Nanobody design against an LpdD-like chaperone-like protein

The target is an LpdD-like chaperone-like domain-containing protein from Clostridia, possibly a single domain of it.

Target sequence: METDNFWEIKKKLTFTEICVEVRRLGDDYHILVSGGECPHIGCTVLAIPRPSLDGSGKMSSTASVLNVTGHKDEEVCRYLAEKVSAGKKTTVVCTGGIHMDGITKEQIAEIVEAMRIIAGEIVDK

Starting nanobody, numbered sequentially along the chain: QVQLVESGGGLVQVGGSLRLSCVVSGSIGSNNYLGWYRQAPGKRREMVADINSKGEAEYAGSVKGRFTISRDNAKKTSYLQMNNVKPEDTGVYYCRLLDYNRYWGQGTQVTVSS

Predicted starting complex, target first:
């Protein structure tokens, strides 16, 4: 069920479907990412917005990462948490992961592009 | 301690104008964002506009062309100029400061009447 405080984004790739569930908690966001052969929690990332240290005036974020499995789930969860935290200028927690045995370079590229699109959809909503 | 105090809220007629001010007291980082958010009855608090320390602003689509955010760094003050107001602009307007921390003001009521 979708509401102003909860919705899903699904992206179908050539080899799997990615599901990203977004929940508002006050001004903050909790994001659950799943996909691949065996959905699981491989990573938890807390992202806090920070004005960029390079003096550009742009918003960035600082991430704290708790890995359960391997660093590839970290890259997905960290990307979403960091991008949404910077874009929404608020605290974000992202959990989950995408598991695929024998993933190819082309499949990784599909995931990266999907994450870019999904992050944009969350920030723009 | 950092404190934010909003002022300038009140009753305004449809099509009218109103200017909100937010004064920041206390020590704040030089690289920060000052923003205005609003909460209508029964709705979640949503961004209206924000402005970084260099004066670069962003706006919600619903207020682009009608509202202008500005800031005076020497006075540690942000302003929201609300022009051509509509009934949907009614709500409590909150000032927010974001540096390494998030700070909120108490809010000021804006009511748009016909």
């Amino acid at each position: 069920m979708e509401t102003d405080n909860f919705w899903e984004i699904k992206k179908k790739l050539t080899f799997t479907e990615i599901c990203v569930e977004v929940r508002r908690l006050g001004d903050d966001y909790h994001i659950l990412v799943s996909g691949g052969e065996c959905p699981h929690i491989g990573c938890t990332v807390l992202a806090i917005p920070r004005p960029s240290l390079d003096g550009s005036g742009k918003m960035s974020s600082t991430a704290s990462v708790l890995n359960v499995t391997g660093h590839k789930d970290e890259e997905v969860c960290r990307y979403l948490a960091e991008k949404v935290s910077a874009g929404k200028k608020t605290t974000v927690v992202c959990t989950g992961g995408i598991h695929m045995d024998g993933i190819t370079k082309e499949q990784i590229a599909e995931i990266v592009e999907a994450m870019r699109i999904i992050a944009g959809e969350i920030v723009d909503k | 301690q950092v404190q934010l105090v909003e002022s300038g809220g009140g009753l305004v007629q449809v099509g009218g104008s109103l200017r909100l001010s937010c004064v920041v007291s206390g020590s704040i980082g030089s690289n920060n964002y000052l923003g205005w958010y609003r909460q209508a009855p029964g709705k979640r608090r949503e961004m209206v506009a924000d402005i970084n320390s260099k004066g670069e602003a962003e706006y919600a689509g619903s207020v682009k062309g009608r509202f202008t955010i500005s800031r005076d760094n020497a006075k540690k003050t942000s302003y929201l100029q609300m022009n051509n107001v509509k009934p949907e602009d009614t709500g409590v307007y909150y000032c927010r400061l974001l540096d390494y921390n998030r700070y909120w003001g108490q809010g000021t009521q804006v009511t748009v009447s016909s």

All structures here are computed, and every effect on binding is inferred from them rather than measured.

The first design changes the nanobody's CDR2 with Asp50Val. Asp50 lies against the target's Lys89 and forms a salt bridge with it. The design is predicted to bind more tightly and becomes the parent sequence. Val50 still touches Lys89, though the salt bridge is gone, as is the contact between the binder's Asn31 and the target's Pro51. A nonpolar group may suit the lysine's hydrocarbon stem better than a charge that must shed water.

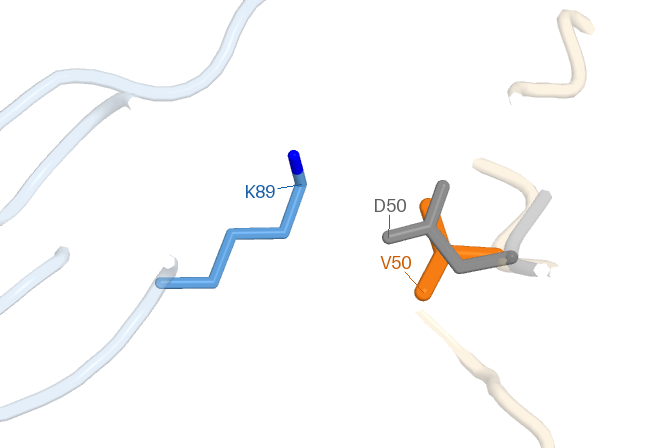
Asp50Val beside the target's Lys89, with the old side chain gray, the new one orange and target residues blue. Only one of the repeated predictions is pictured each time, with dashes for its possible hydrogen bonds; some don't hold up in repeat predictions, and the text doesn't count them.

Leu98Trp, in CDR3, replaces a leucine resting on the target's Pro49 and Met59. Predicted binding is weaker, and the parent stays. Trp98 trades Pro49 for Pro51, keeps Met59, and meets Lys89 through both packing and a backbone hydrogen bond. The binder's Arg44 gains a hydrogen bond to the target's Asn5, while its Arg96 loses one to the Lys89 backbone and its Arg102 loses a salt bridge to the target's Asp28. These mixed shifts do not clearly explain the result.

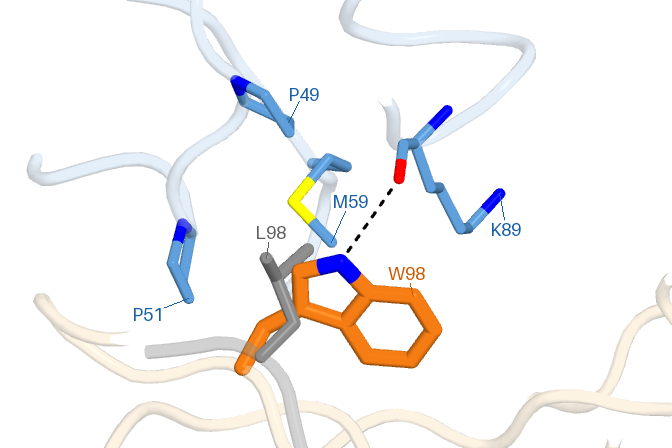
Leu98Trp with the target's Pro49, Pro51, Met59 and Lys89.

In CDR2, Glu58 forms a salt bridge with the target's Lys89, and the next design carries Glu58Trp. It is predicted to bind far more weakly and is dropped. No reliable placement on the target emerges. The lysine's charged tip probably needs this acidic partner, though the added bulk could also matter.

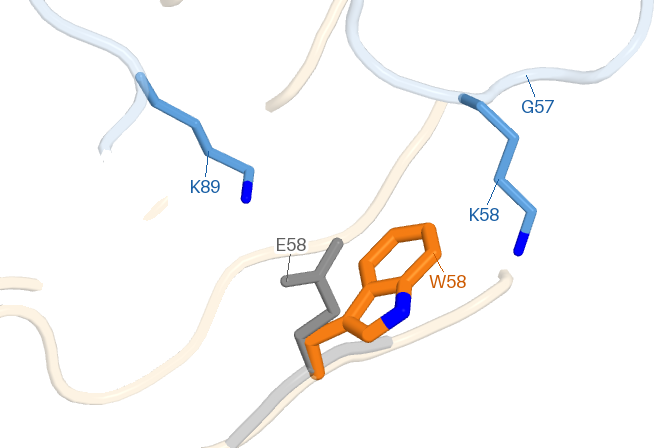
Glu58Trp laid onto the parent's pose, near the target's Gly57, Lys58 and Lys89.

Tyr33Trp alters a CDR1 residue that touches the target's Pro51, Gly57, Lys58, Met59 and Lys89 and hydrogen-bonds to the backbone of Gly57 and Met59. The prediction is tighter binding, so this becomes the parent sequence. Trp33 covers much the same patch, keeping only the Gly57 hydrogen bond, and the binder's Arg44 picks up one to the target's Asn5. A ring without tyrosine's hydroxyl may better match this surface of proline, methionine and lysine stems.

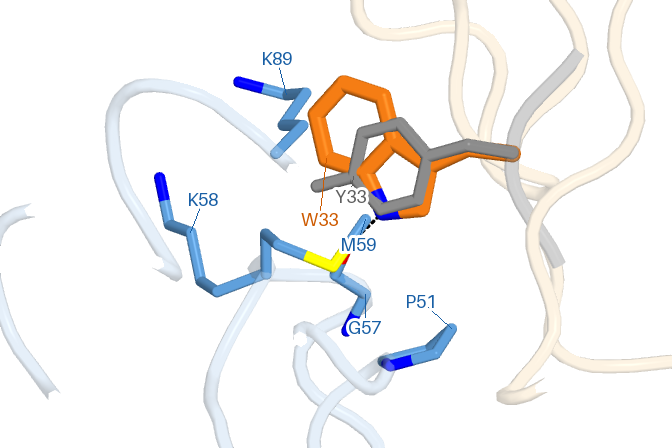
Tyr33Trp among the target's Pro51, Gly57, Lys58, Met59 and Lys89.

The binder's Leu98, now against the target's Pro49, Met59 and Lys89, is changed with Leu98Tyr. The design is expected to bind much more weakly and is set aside. Its position on the target is uncertain, so no contacts explain the drop, but a hydroxyl may fit poorly in this largely nonpolar spot.

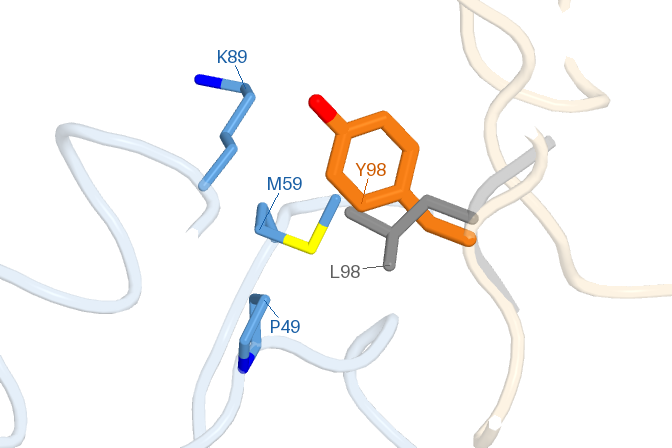
Leu98Tyr with the target's Pro49, Met59 and Lys89.

Tyr100Phe removes the hydroxyl from a CDR3 ring lying on the target's Arg50 and Thr62. Predicted binding is essentially unchanged, and the parent is kept. Phe100 stays on Arg50 but leaves Thr62, which suggests that the hydroxyl and the threonine contact add little.

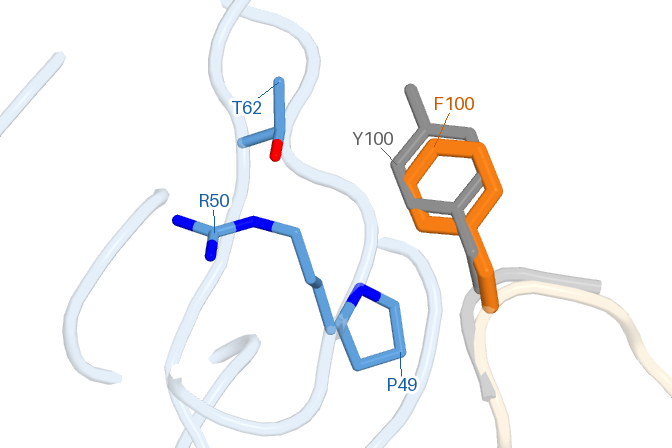
Tyr100Phe near the target's Pro49, Arg50 and Thr62.

Arg102Gly removes a CDR3 side chain that makes a salt bridge with the target's Asp28 and a hydrogen bond with Thr91. This design is predicted to bind far more weakly and is not kept. The model cannot place it with confidence. Glycine gives up both contacts and may also loosen the loop, and those effects cannot be separated here.

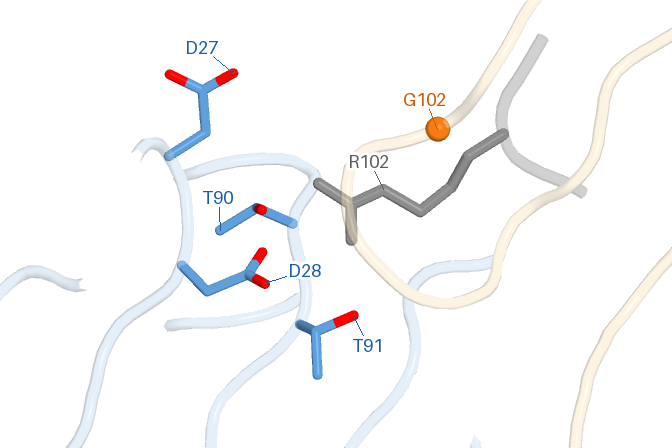
Arg102Gly beside the target's Asp27, Asp28, Thr90 and Thr91.

Asn32 in CDR1 only grazes the target's Pro51. With Asn32Phe, the nanobody is predicted to bind more weakly, so the parent stands. The ring gets no better hold on Pro51, and the contacts offer no reason for the loss.

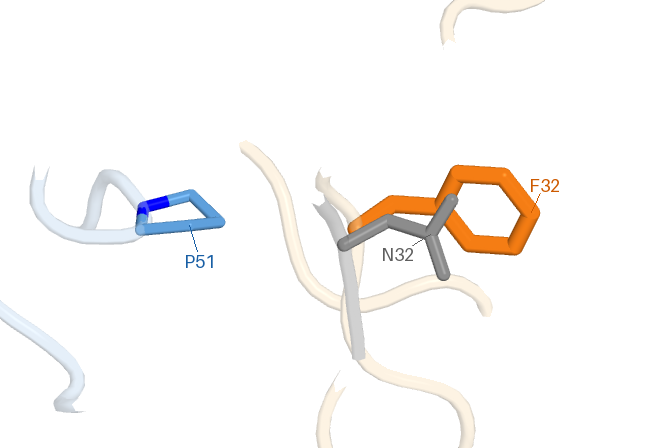
Asn32Phe next to the target's Pro51.

Trp33Thr puts a small polar residue where the binder's ring spans the target's Pro51, Lys58, Met59 and Lys89 and hydrogen-bonds to the Gly57 backbone. Computed binding is much weaker, and the change is discarded. No dependable complex is found, probably because threonine is too short to cover this patch.

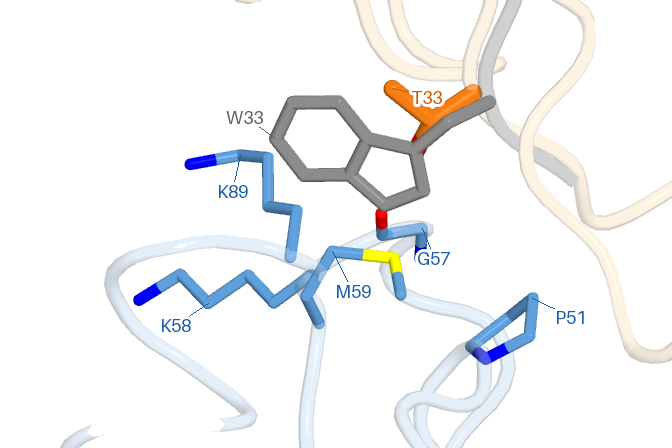
Trp33Thr with the target's Pro51, Gly57, Lys58, Met59 and Lys89.

Lys54Ala shortens a CDR2 residue that brushes the target's loop at Gly55, Ser56 and Gly57. The design is predicted to bind more weakly, leaving the parent in place. Ala54 has no consistent contact with the target, so even the lysine's light touch, or its charge, appears useful.

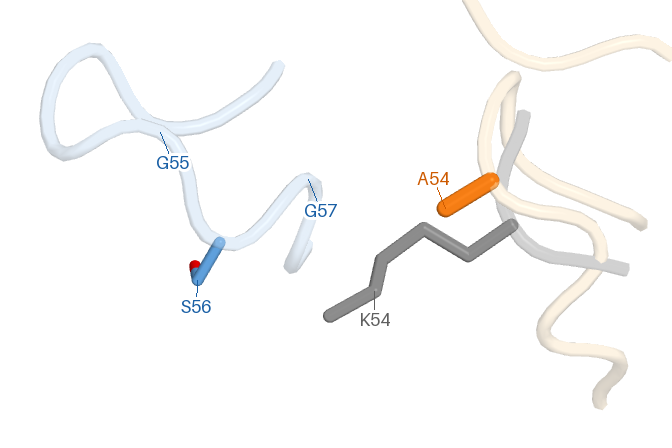
Lys54Ala beside the target's Gly55, Ser56 and Gly57.

Lys54Glu reverses the binder's charge next to the same loop. Here the prediction is far weaker binding, and Lys54 stays. Glu54 just reaches the target's Ser56. The order of lysine, then alanine, then glutamate suggests a preference for positive charge, perhaps because of the loop's backbone oxygens.

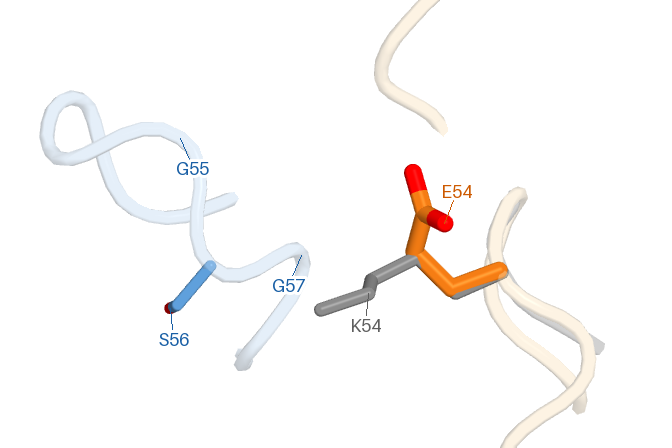
Lys54Glu beside the target's Gly55, Ser56 and Gly57.

Val50Gln places a longer, polar side chain where the binder's valine meets the target's Lys89. It is predicted to bind much more weakly and is rejected. Gln50 still touches Lys89, but the binder's Trp33 loses the target's Pro51 and Lys58, and its Arg102 loses the hydrogen bond to Thr91. Glutamine may displace the tryptophan, and with aspartate also trailing valine, the site seems to favor a compact nonpolar group.

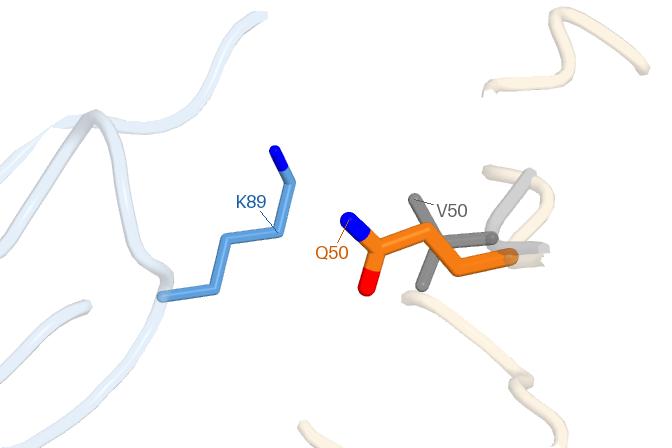
Val50Gln against the target's Lys89.

Leu98Trp is made again, now in the parent containing Trp33, where the leucine contacts the target's Pro49, Met59 and Lys89. This time the design is predicted to bind more tightly, and it becomes the parent sequence. Trp98 keeps all three contacts and adds Pro51 and a hydrogen bond to the Lys89 backbone, while the binder's Arg96 loses its bond to that backbone. The binder's Arg102 leaves the target's Asp28 and Thr91 to lie on Ile48 and Pro49. Only position 33 differs from the earlier Leu98Trp design, so the benefit appears to depend on that residue, perhaps because the two tryptophans fit together over the same patch.

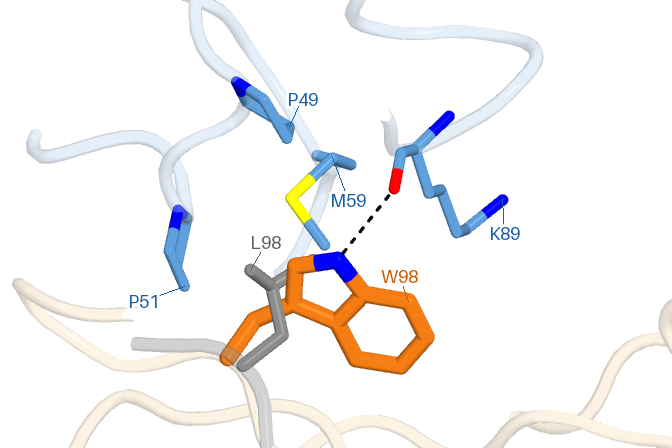
Leu98Trp in the Trp33 parent, with the target's Pro49, Pro51, Met59 and Lys89.

Asp99Ser changes a CDR3 residue in marginal contact with the target's Arg50 and Pro51. The design is expected to bind about as well as the parent, which is retained. Ser99 makes the same faint contacts, so the acid seems to gain little from the nearby arginine.

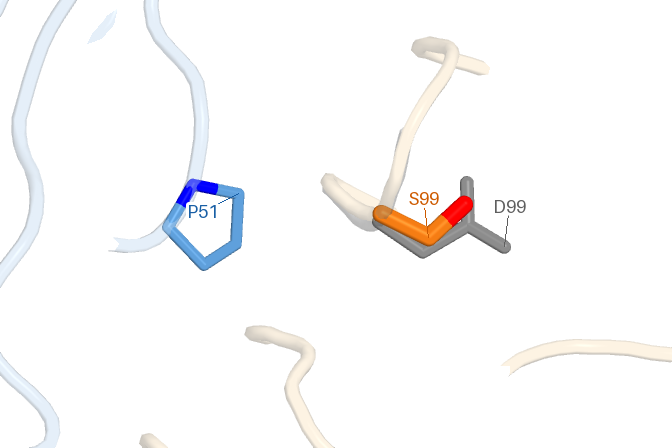
Asp99Ser near the target's Pro51.

Asn101Ala trims a CDR3 residue that has no lasting contact with the target. Binding is predicted to weaken, and Asn101 stays. Alanine makes no steady contact either, so any effect is probably indirect, perhaps through the loop's shape.

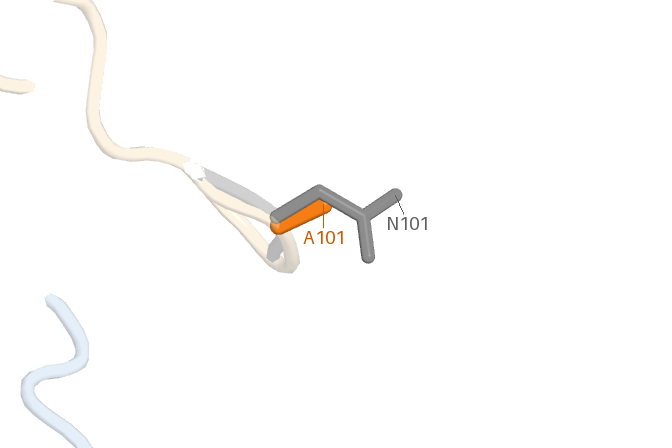
Asn101Ala, with no target residue close enough to draw.

Trp33Phe shrinks the binder's ring that covers the target's Pro51, Lys58, Met59 and Lys89 and hydrogen-bonds to the Gly57 backbone. Predicted binding is comparable, and the parent keeps Trp33. Phe33 holds the same packing without the hydrogen bond, and the binder's Arg44 comes to rest on the target's Asp4. Aromatic coverage seems to matter more than that bond.

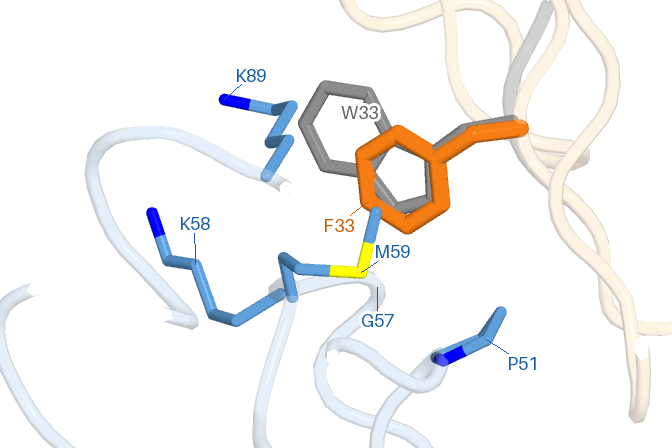
Trp33Phe among the target's Pro51, Gly57, Lys58, Met59 and Lys89.

The best design combines Tyr33Trp, Asp50Val and Leu98Trp. It is predicted to bind far more tightly than the starting nanobody, with moderate confidence in the modelled interface.

Final sequence: QVQLVESGGGLVQVGGSLRLSCVVSGSIGSNNWLGWYRQAPGKRREMVAVINSKGEAEYAGSVKGRFTISRDNAKKTSYLQMNNVKPEDTGVYYCRLWDYNRYWGQGTQVTVSS

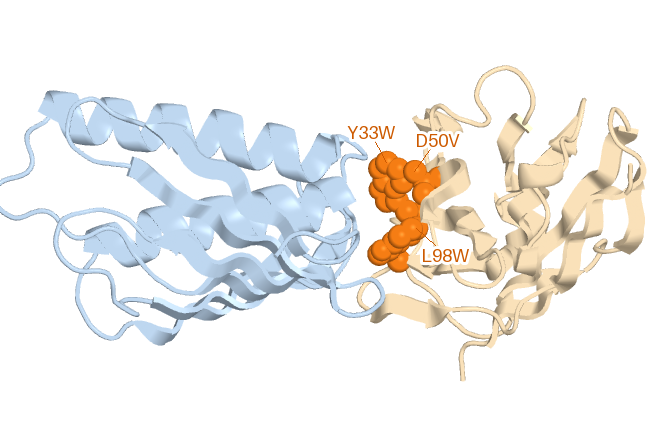
The final complex, with the target pale blue, the binder pale orange and the changed side chains as orange spheres.

The predictions favor a binder that covers the target's Pro49, Pro51, Met59 and the stem of Lys89 with nonpolar side chains. That means tryptophan or phenylalanine at binder position 33, valine at 50, and tryptophan at 98, which helps alongside Trp33 but not Tyr33. Around this core, they favor Glu58 paired with the target's Lys89, Lys54 by the loop from Gly55 to Gly57, and keeping the binder's Asn32, Asn101 and Arg102. Position 100 accepts tyrosine or phenylalanine against the target's Arg50, and 99 accepts aspartate or serine. The changes most strongly disfavored are threonine at 33, glutamine at 50, glutamate at 54, tryptophan at 58, tyrosine at 98 and glycine at 102.